The target is an RCK C-terminal domain-containing protein from the TACK group of archaea, and the binder is a helical minibinder of 74 residues. Every structure and outcome here comes from computer prediction, with nothing measured in a laboratory.

Target sequence: MSEEEEIKYKPISIMELLTQMHSTTTLMIDLAYSAVLFNDKDLAEEVSELEKKVENLKTTLLMNTAIAIKDAVDAESMIGIMEVGGAADTISHAAADIADIVSIGLGIDQNILKAFAKTQERLTRVIIQAESILAGKALSELKLETNIGVSVIAIRRGKELVLNPNERLLKGDTAIARGSDVGVVELDKLAKGELKEIPRPKIGNGCVLN

Starting binder: MIRSIKKLAEILEILFLSNRSSGESDEEVEEIIERIARKLIRVIRRVDDDDDDEAREILSLLRFMLRVLERRRR

A model of the two together, with the target as the first chain:
Amino acid sequence: MSEEEEIKYKPISIMELLTQMHSTTTLMIDLAYSAVLFNDKDLAEEVSELEKKVENLKTTLLMNTAIAIKDAVDAESMIGIMEVGGAADTISHAAADIADIVSIGLGIDQNILKAFAKTQERLTRVIIQAESILAGKALSELKLETNIGVSVIAIRRGKELVLNPNERLLKGDTAIARGSDVGVVELDKLAKGELKEIPRPKIGNGCVLN
Amino acid sequence: MIRSIKKLAEILEILFLSNRSSGESDEEVEEIIERIARKLIRVIRRVDDDDDDEAREILSLLRFMLRVLERRRR
């Protein structure tokens, strides 16, 4: 009976709600961009999941600002906060609309998109399987940037989004990462348990001669 | 806020140009572009703050895209 009471005693502050809405919306924009440029339906699906999170954050923001109103001065400040939250929500829906273009199966000229994609690192979404050597490891232990050239920039764990991932990757996590085409493929294989060890970078850097 | 809108407007411009270059522009894509552009215009007007000329440039781009897409329907 008492196990869940501790969770209910930590309401999210208005400032933290706005921060989470802004961070989530910013991630959605980057995912939508990558989804369009690389015709990546998995990223478009992630945008849709994050849209649900922003909608929930907006509802919580509206409730918390309404409760905080005590007089006319408070009401003006809270209306401003609600307007900022509404703008973030509208931006999140716009990002989701962009991602929907990918989902519909486009008639868009891929040569133009490919030209814009040349200058962008690729985002990817992977799910950490139980058999993955990544499961249970801290990001600092894994050294993914050094070893395969990818950076984990967010972790979605159930309903929570961790945007400063100095954390461990856990079984069932959705990791969102940025990196080269080769690196994101290797990350996916690691997450699925298809690679049993993290590849090492080539020593000596003789790749130009090879 | 305005930086987020700028990123979305840049994506939207890329989609607009890509859809026009195919020779067979997709009407459903055009409708989505219009919907997004209207949302962004609404947000810029709502956050009417002390930003520089950047917001005005974004509005000009969004309105241009809308004029082009709406005329093709008529």

The site is a mostly helical face of the target, where hydrophobic residues such as Ile29, Ile91, Ile98 and Phe116 lie alongside the acidic Asp30 and Asp97 and a loop carrying Leu106 and Ile108. Each variant is compared with the template, the best design so far.

Binder Ile36, in the second helix, packs against target Asp97 and Ile98; what does I36F do to predicted affinity? It lowers it sharply. Phenylalanine reaches the same residues, but binder Ile32 loses target Asp97 and binder Lys39 loses Thr90. The ring may be too bulky for this helix to sit close.

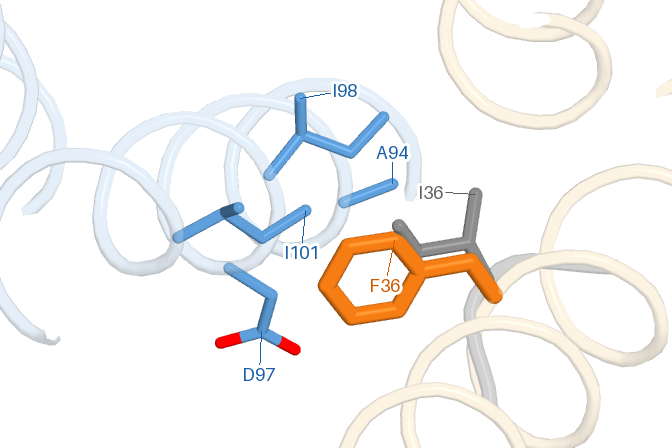
I36F beside target Ala94, Asp97, Ile98 and Ile101, with the old side chain gray, the new one orange and target residues blue. These views use one predicted model apiece and draw its polar contacts as dashes; the text goes by what most predictions agree on, which may be fewer bonds.

In the first helix, binder Ser4 touches target Ile91 and binder Ile11 touches Tyr33 and Ile98, while binder Glu24 and Glu28 contribute little contact. If we swap in S4L, I11F, E24S and E28W, does the modelled hold change? Yes, it loosens. Leu4 meets target Ile29, Phe11 trades Tyr33 for Phe116, and Ser24 and Trp28 find no steady partner. The larger side chains may shift the first helix, though no single mutation can be blamed.

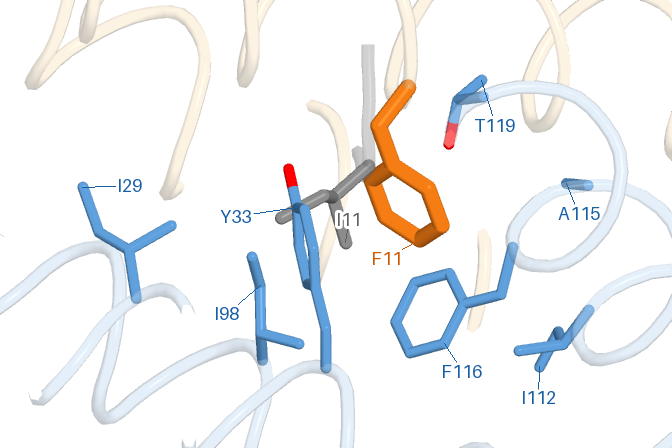
I11F with target Tyr33, Ile98 and Phe116.

Binder Val29, in the second helix, has no steady target contact; might V29P be expected to bind more poorly? No, binding should be similar, and the template stays. Proline touches target Leu106. It often disrupts helices, but is probably tolerated this near the start of one.

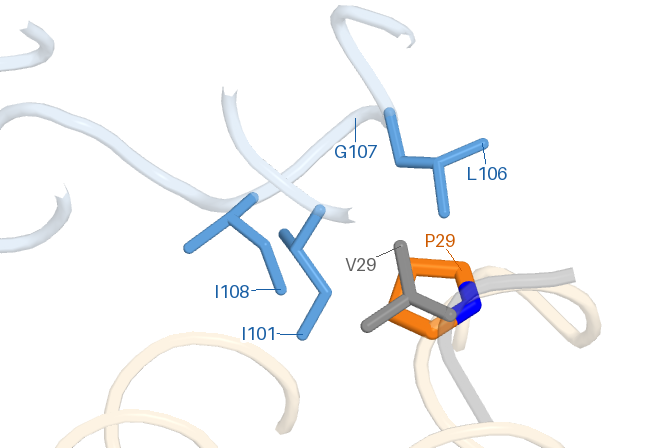
V29P with target Ile101, Leu106, Gly107 and Ile108.

Binder Ile14, in the first helix, rests on target Phe116; is I14V predicted to bind more strongly than the template? Yes, and it becomes the new template. Valine keeps Phe116, binder Ser18 moves from target Ile112 to Leu113, and binder Ser21 and Glu28 gain Phe116 and Leu106, respectively. Trimming one carbon may let the helix settle more snugly.

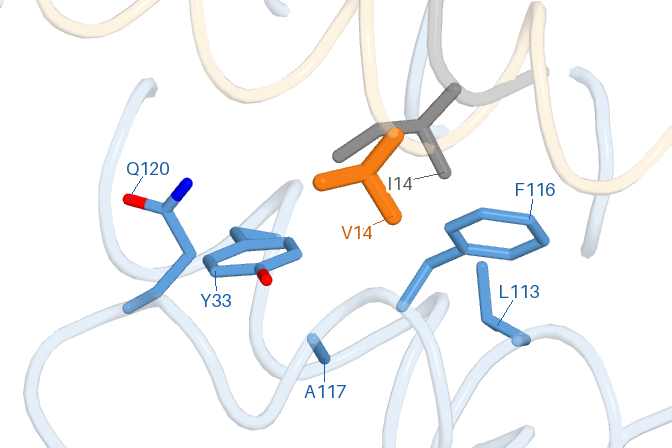
I14V with target Tyr33, Leu113, Phe116 and Ala117.

Should E28Y, which replaces a second-helix glutamate now lying against target Leu106, go into an affinity-maturation round? No, it seems to undermine predicted binding. Tyrosine touches target Ile104 instead, and binder Leu17 and Ser21 slip off Phe116. Accommodating the ring may displace the binder.

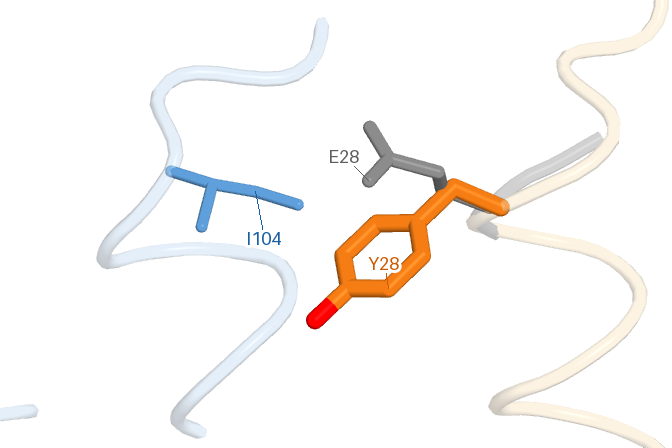
E28Y near target Ile104, with the old binder laid onto the new pose.

Binder Lys7 touches target Ile29 and sits near the like-charged Arg178, while binder Ile11 contacts Tyr33 and Ile98, Leu17 contacts Phe116, and Glu28 contacts Leu106. What do K7H, I11K, L17Y and E28D together do to computed affinity? They lower it. His7 hydrogen-bonds to target Asp30 and Tyr17 keeps Phe116, but Lys11 loses Ile98 and the shorter Asp28 loses Leu106. Bringing a charge into hydrophobic packing at position 11 is one plausible cost.

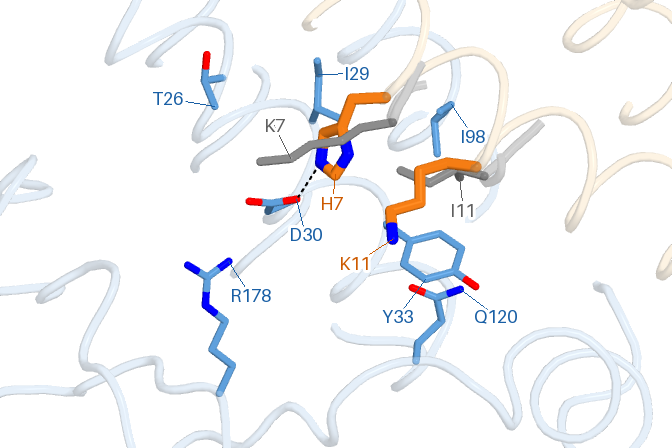
I11K and K7H with target Ile29, Asp30, Tyr33, Ile98 and Arg178.

In the template, binder Val29 nestles against target Leu106 and Ile108; does swapping in V29T alter the predicted hold? Yes, it weakens. Threonine keeps only Leu106, and binder Ser18 loses target Leu113. Since threonine is shaped much like valine, its polar hydroxyl is the likely misfit beside this hydrophobic loop.

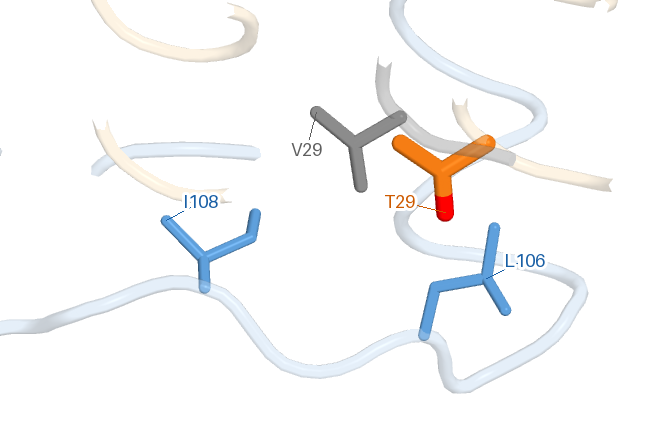
V29T with target Leu106 and Ile108.

Binder Leu8, in the first helix, sits among target Ile29, Ile91 and Ala95; might L8R be expected to bind more poorly? Yes, far more poorly. The model no longer places the binder with confidence, probably because this nonpolar hollow offers a long, charged side chain neither room nor a partner.

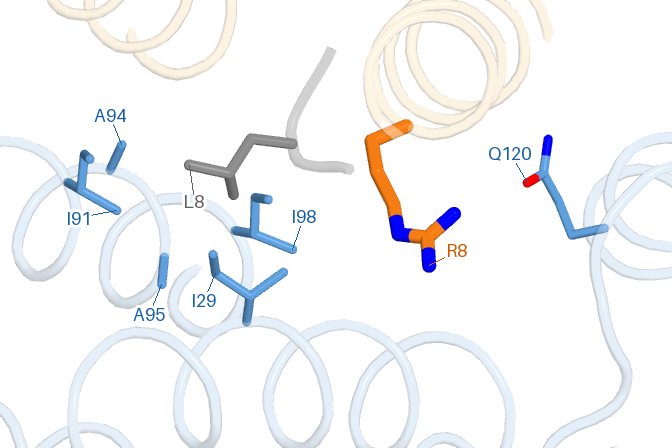
L8R laid onto the earlier design's pose, with target Ile29, Ile91, Ala94, Ala95 and Ile98.

Binder Leu8 fills that hollow, Leu17 and Ser18 touch target Phe116 and Leu113, and Val29 meets the loop. Is the variant with L8M, L17A, S18N and V29L a stronger predicted binder? No, weaker. Met8 gains target Ala94 and Ile98 but loses Ile91, Ala17 loses Phe116, and Leu29 trades Ile108 for Ile101. Asn18 hydrogen-bonds to the backbone of target Asp109. Lost packing may outweigh the gains, but the individual effects cannot be separated.

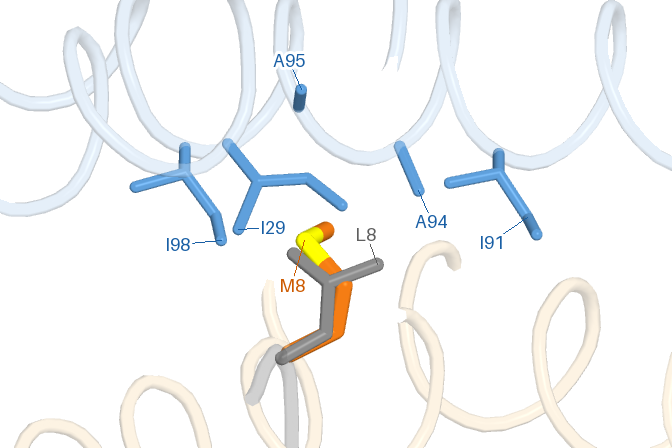
L8M with target Ile29, Ile91, Ala94, Ala95 and Ile98.

Binder Ser4 and Leu8 share target Ile91, Val29 touches Leu106 and Ile108, and Val43, in the second helix, touches Thr90 and Ile91. Should S4G, L8W, V29M and V43L be taken forward? No, predicted binding falls steeply, and no reliable placement emerges. Tryptophan could overfill the hollow and glycine could loosen the first helix, though neither is tested alone.

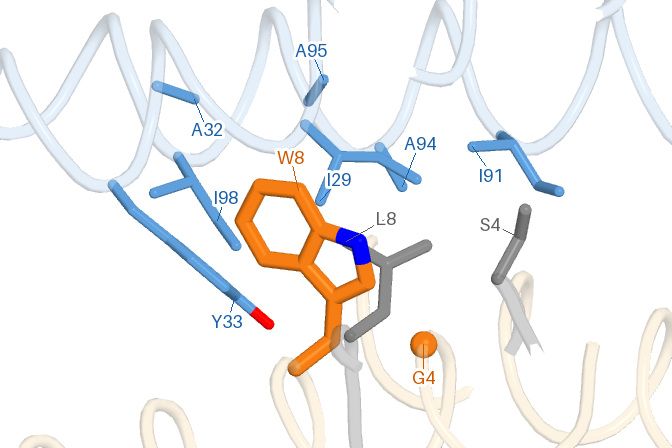
L8W and S4G with target Ile29, Tyr33, Ile91, Ala95 and Ile98.

Binder Ile5 touches target Ile91, Glu10 has no steady partner, and Ile11 and Ile36 share target Ile98. What do I5V, E10S, I11V and I36L do to modelled affinity? They lower it greatly. Val5 only grazes target Ile91, Ser10 reaches Phe116, Val11 keeps its contacts, and Leu36 trades Asp97 for Ala94. Binder Leu15, Leu17 and Ser18 also lose contacts, suggesting that small changes of shape add up to a poorer fit.

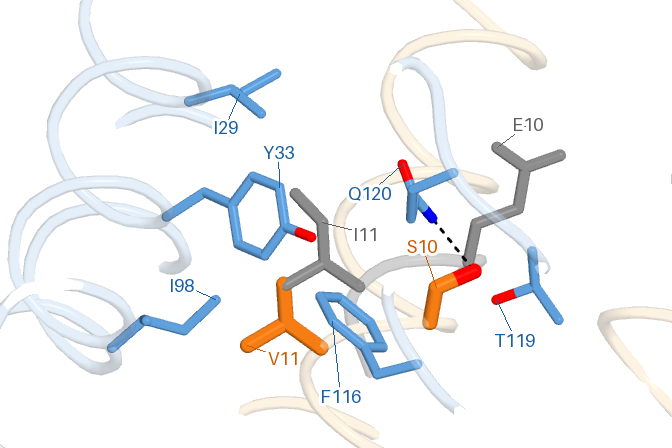
I11V and E10S with target Tyr33, Ile98 and Phe116.

Binder Lys39 forms a salt bridge with target Asp97 and touches Thr90 and Ala94, Val43 lies on Thr90 and Ile91, and Ser22 and Asp26 merely brush the target. If we swap in S22Q, D26N, K39D and V43A, does the computed hold change? Yes, it slackens. Gln22 hydrogen-bonds to the backbone of target Gly107 and Asn26 makes no steady contact. Asp39 now faces the like-charged Asp97, and Ala43 hardly reaches Thr90, so repulsion and lost packing probably both contribute.

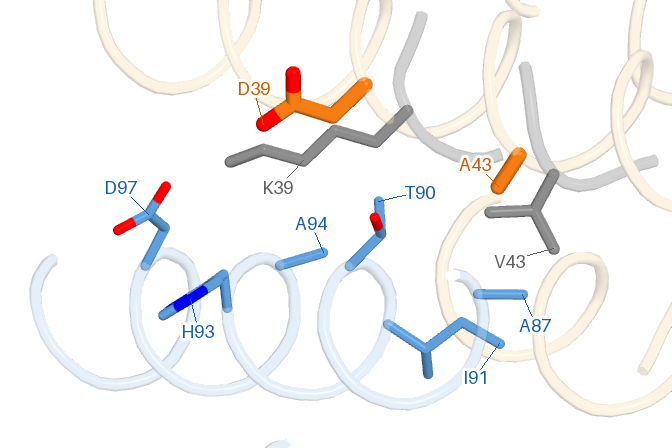
K39D and V43A with target Thr90, Ile91, Ala94 and Asp97.

Binder Ser21 touches target Phe116 and Val29 touches Leu106 and Ile108, while Asp26 and Leu40 only skim the surface. Might S21K, D26E, V29I and L40A be expected to weaken binding? No, it should be similar, and the template stays. Lys21 adds target Ile112, Ile29 keeps valine's partners, and Glu26 and Ala40 make no steady contact. Small gains and losses may cancel.

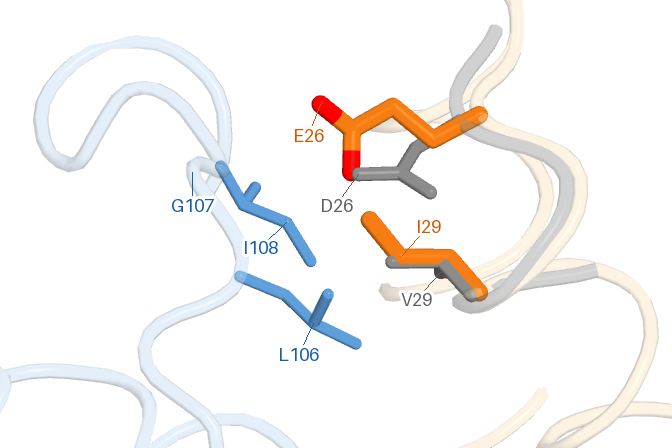
V29I and D26E with target Leu106, Gly107 and Ile108.

Binder Ile36 still rests on target Asp97 and Ile98; with Val14 in place, does I36F give a stronger predicted binder than the template? No, a far weaker one, this time with no dependable pose. The repeated result suggests that this position lacks room for a ring.

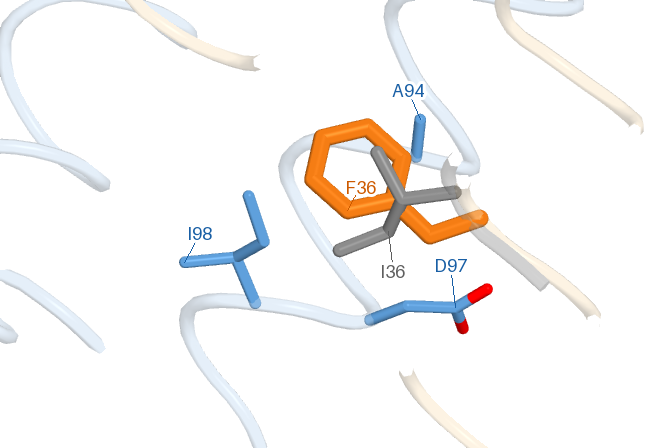
I36F with target Ala94, Asp97 and Ile98.

Binder Ser4 touches target Ile91, Leu17 and Ser21 touch Phe116, and Val29 lies against the loop. Should S4Q, L17E, S21K and V29I go into affinity maturation? Yes, they seem to boost predicted binding, and all are kept. Gln4 hydrogen-bonds to target Thr26 and the backbone of His22, and packs against His22, Ile29 and Ile91. Binder Glu17 keeps Phe116, Lys21 adds Ile112, and the binder's Ile29 retains the loop contacts. Glutamine's reach and polar tip are an attractive explanation, but the credit belongs to the set.

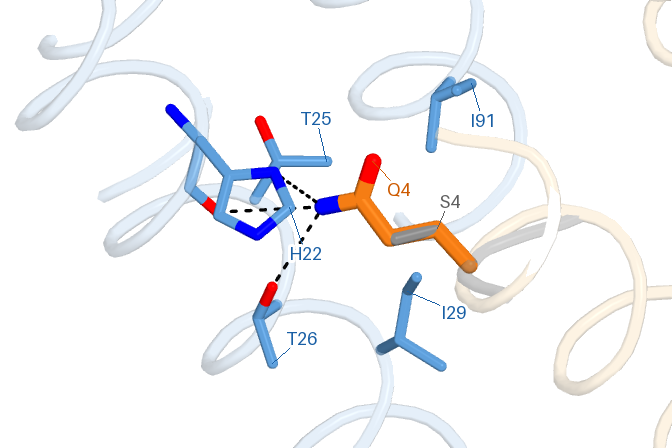
S4Q with target His22, Thr25, Thr26, Ile29 and Ile91.

That variant is the best overall, predicted to bind far better than the start, with a confidently modelled interface. It carries S4Q, I14V, L17E, S21K and V29I.

Final binder: MIRQIKKLAEILEVLFESNRKSGESDEEIEEIIERIARKLIRVIRRVDDDDDDEAREILSLLRFMLRVLERRRR

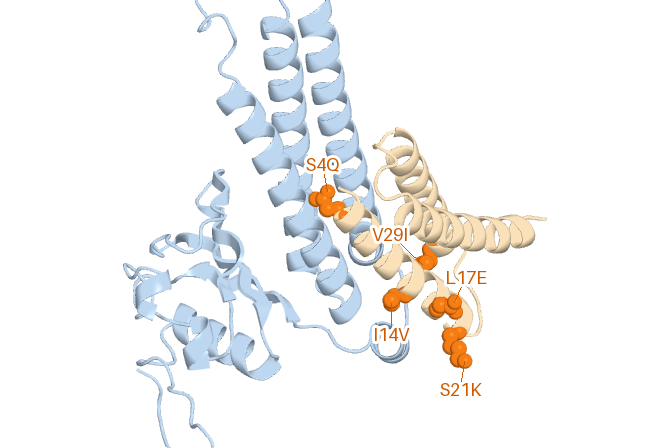
The final complex, with the target pale blue, the binder pale orange and side chains that differ from the start as orange spheres.

What, then, does this target want from a binder? The predictions favor moderately sized aliphatic side chains over its hydrophobic center: binder Leu8 against target Ile29 and Ile91, Ile11, Leu15 and Ile36 around Ile98, and Val43 on Thr90 and Ile91. Against target Phe116, they prefer valine to isoleucine at binder position 14. The Leu106 and Ile108 loop suits a nonpolar residue such as valine or isoleucine at binder position 29.

Around that center, the best model pairs binder Lys7 with target Asp30, Arg35 and Lys39 with Asp97, and Arg46 with Glu83. It also has long, polar-tipped side chains at binder positions 4, 17 and 21, supported only in combination. The predictions argue against arginine at binder position 8, aromatic rings at 28 and 36, threonine at 29 and, less certainly, tryptophan at 8 or an acid facing target Asp97.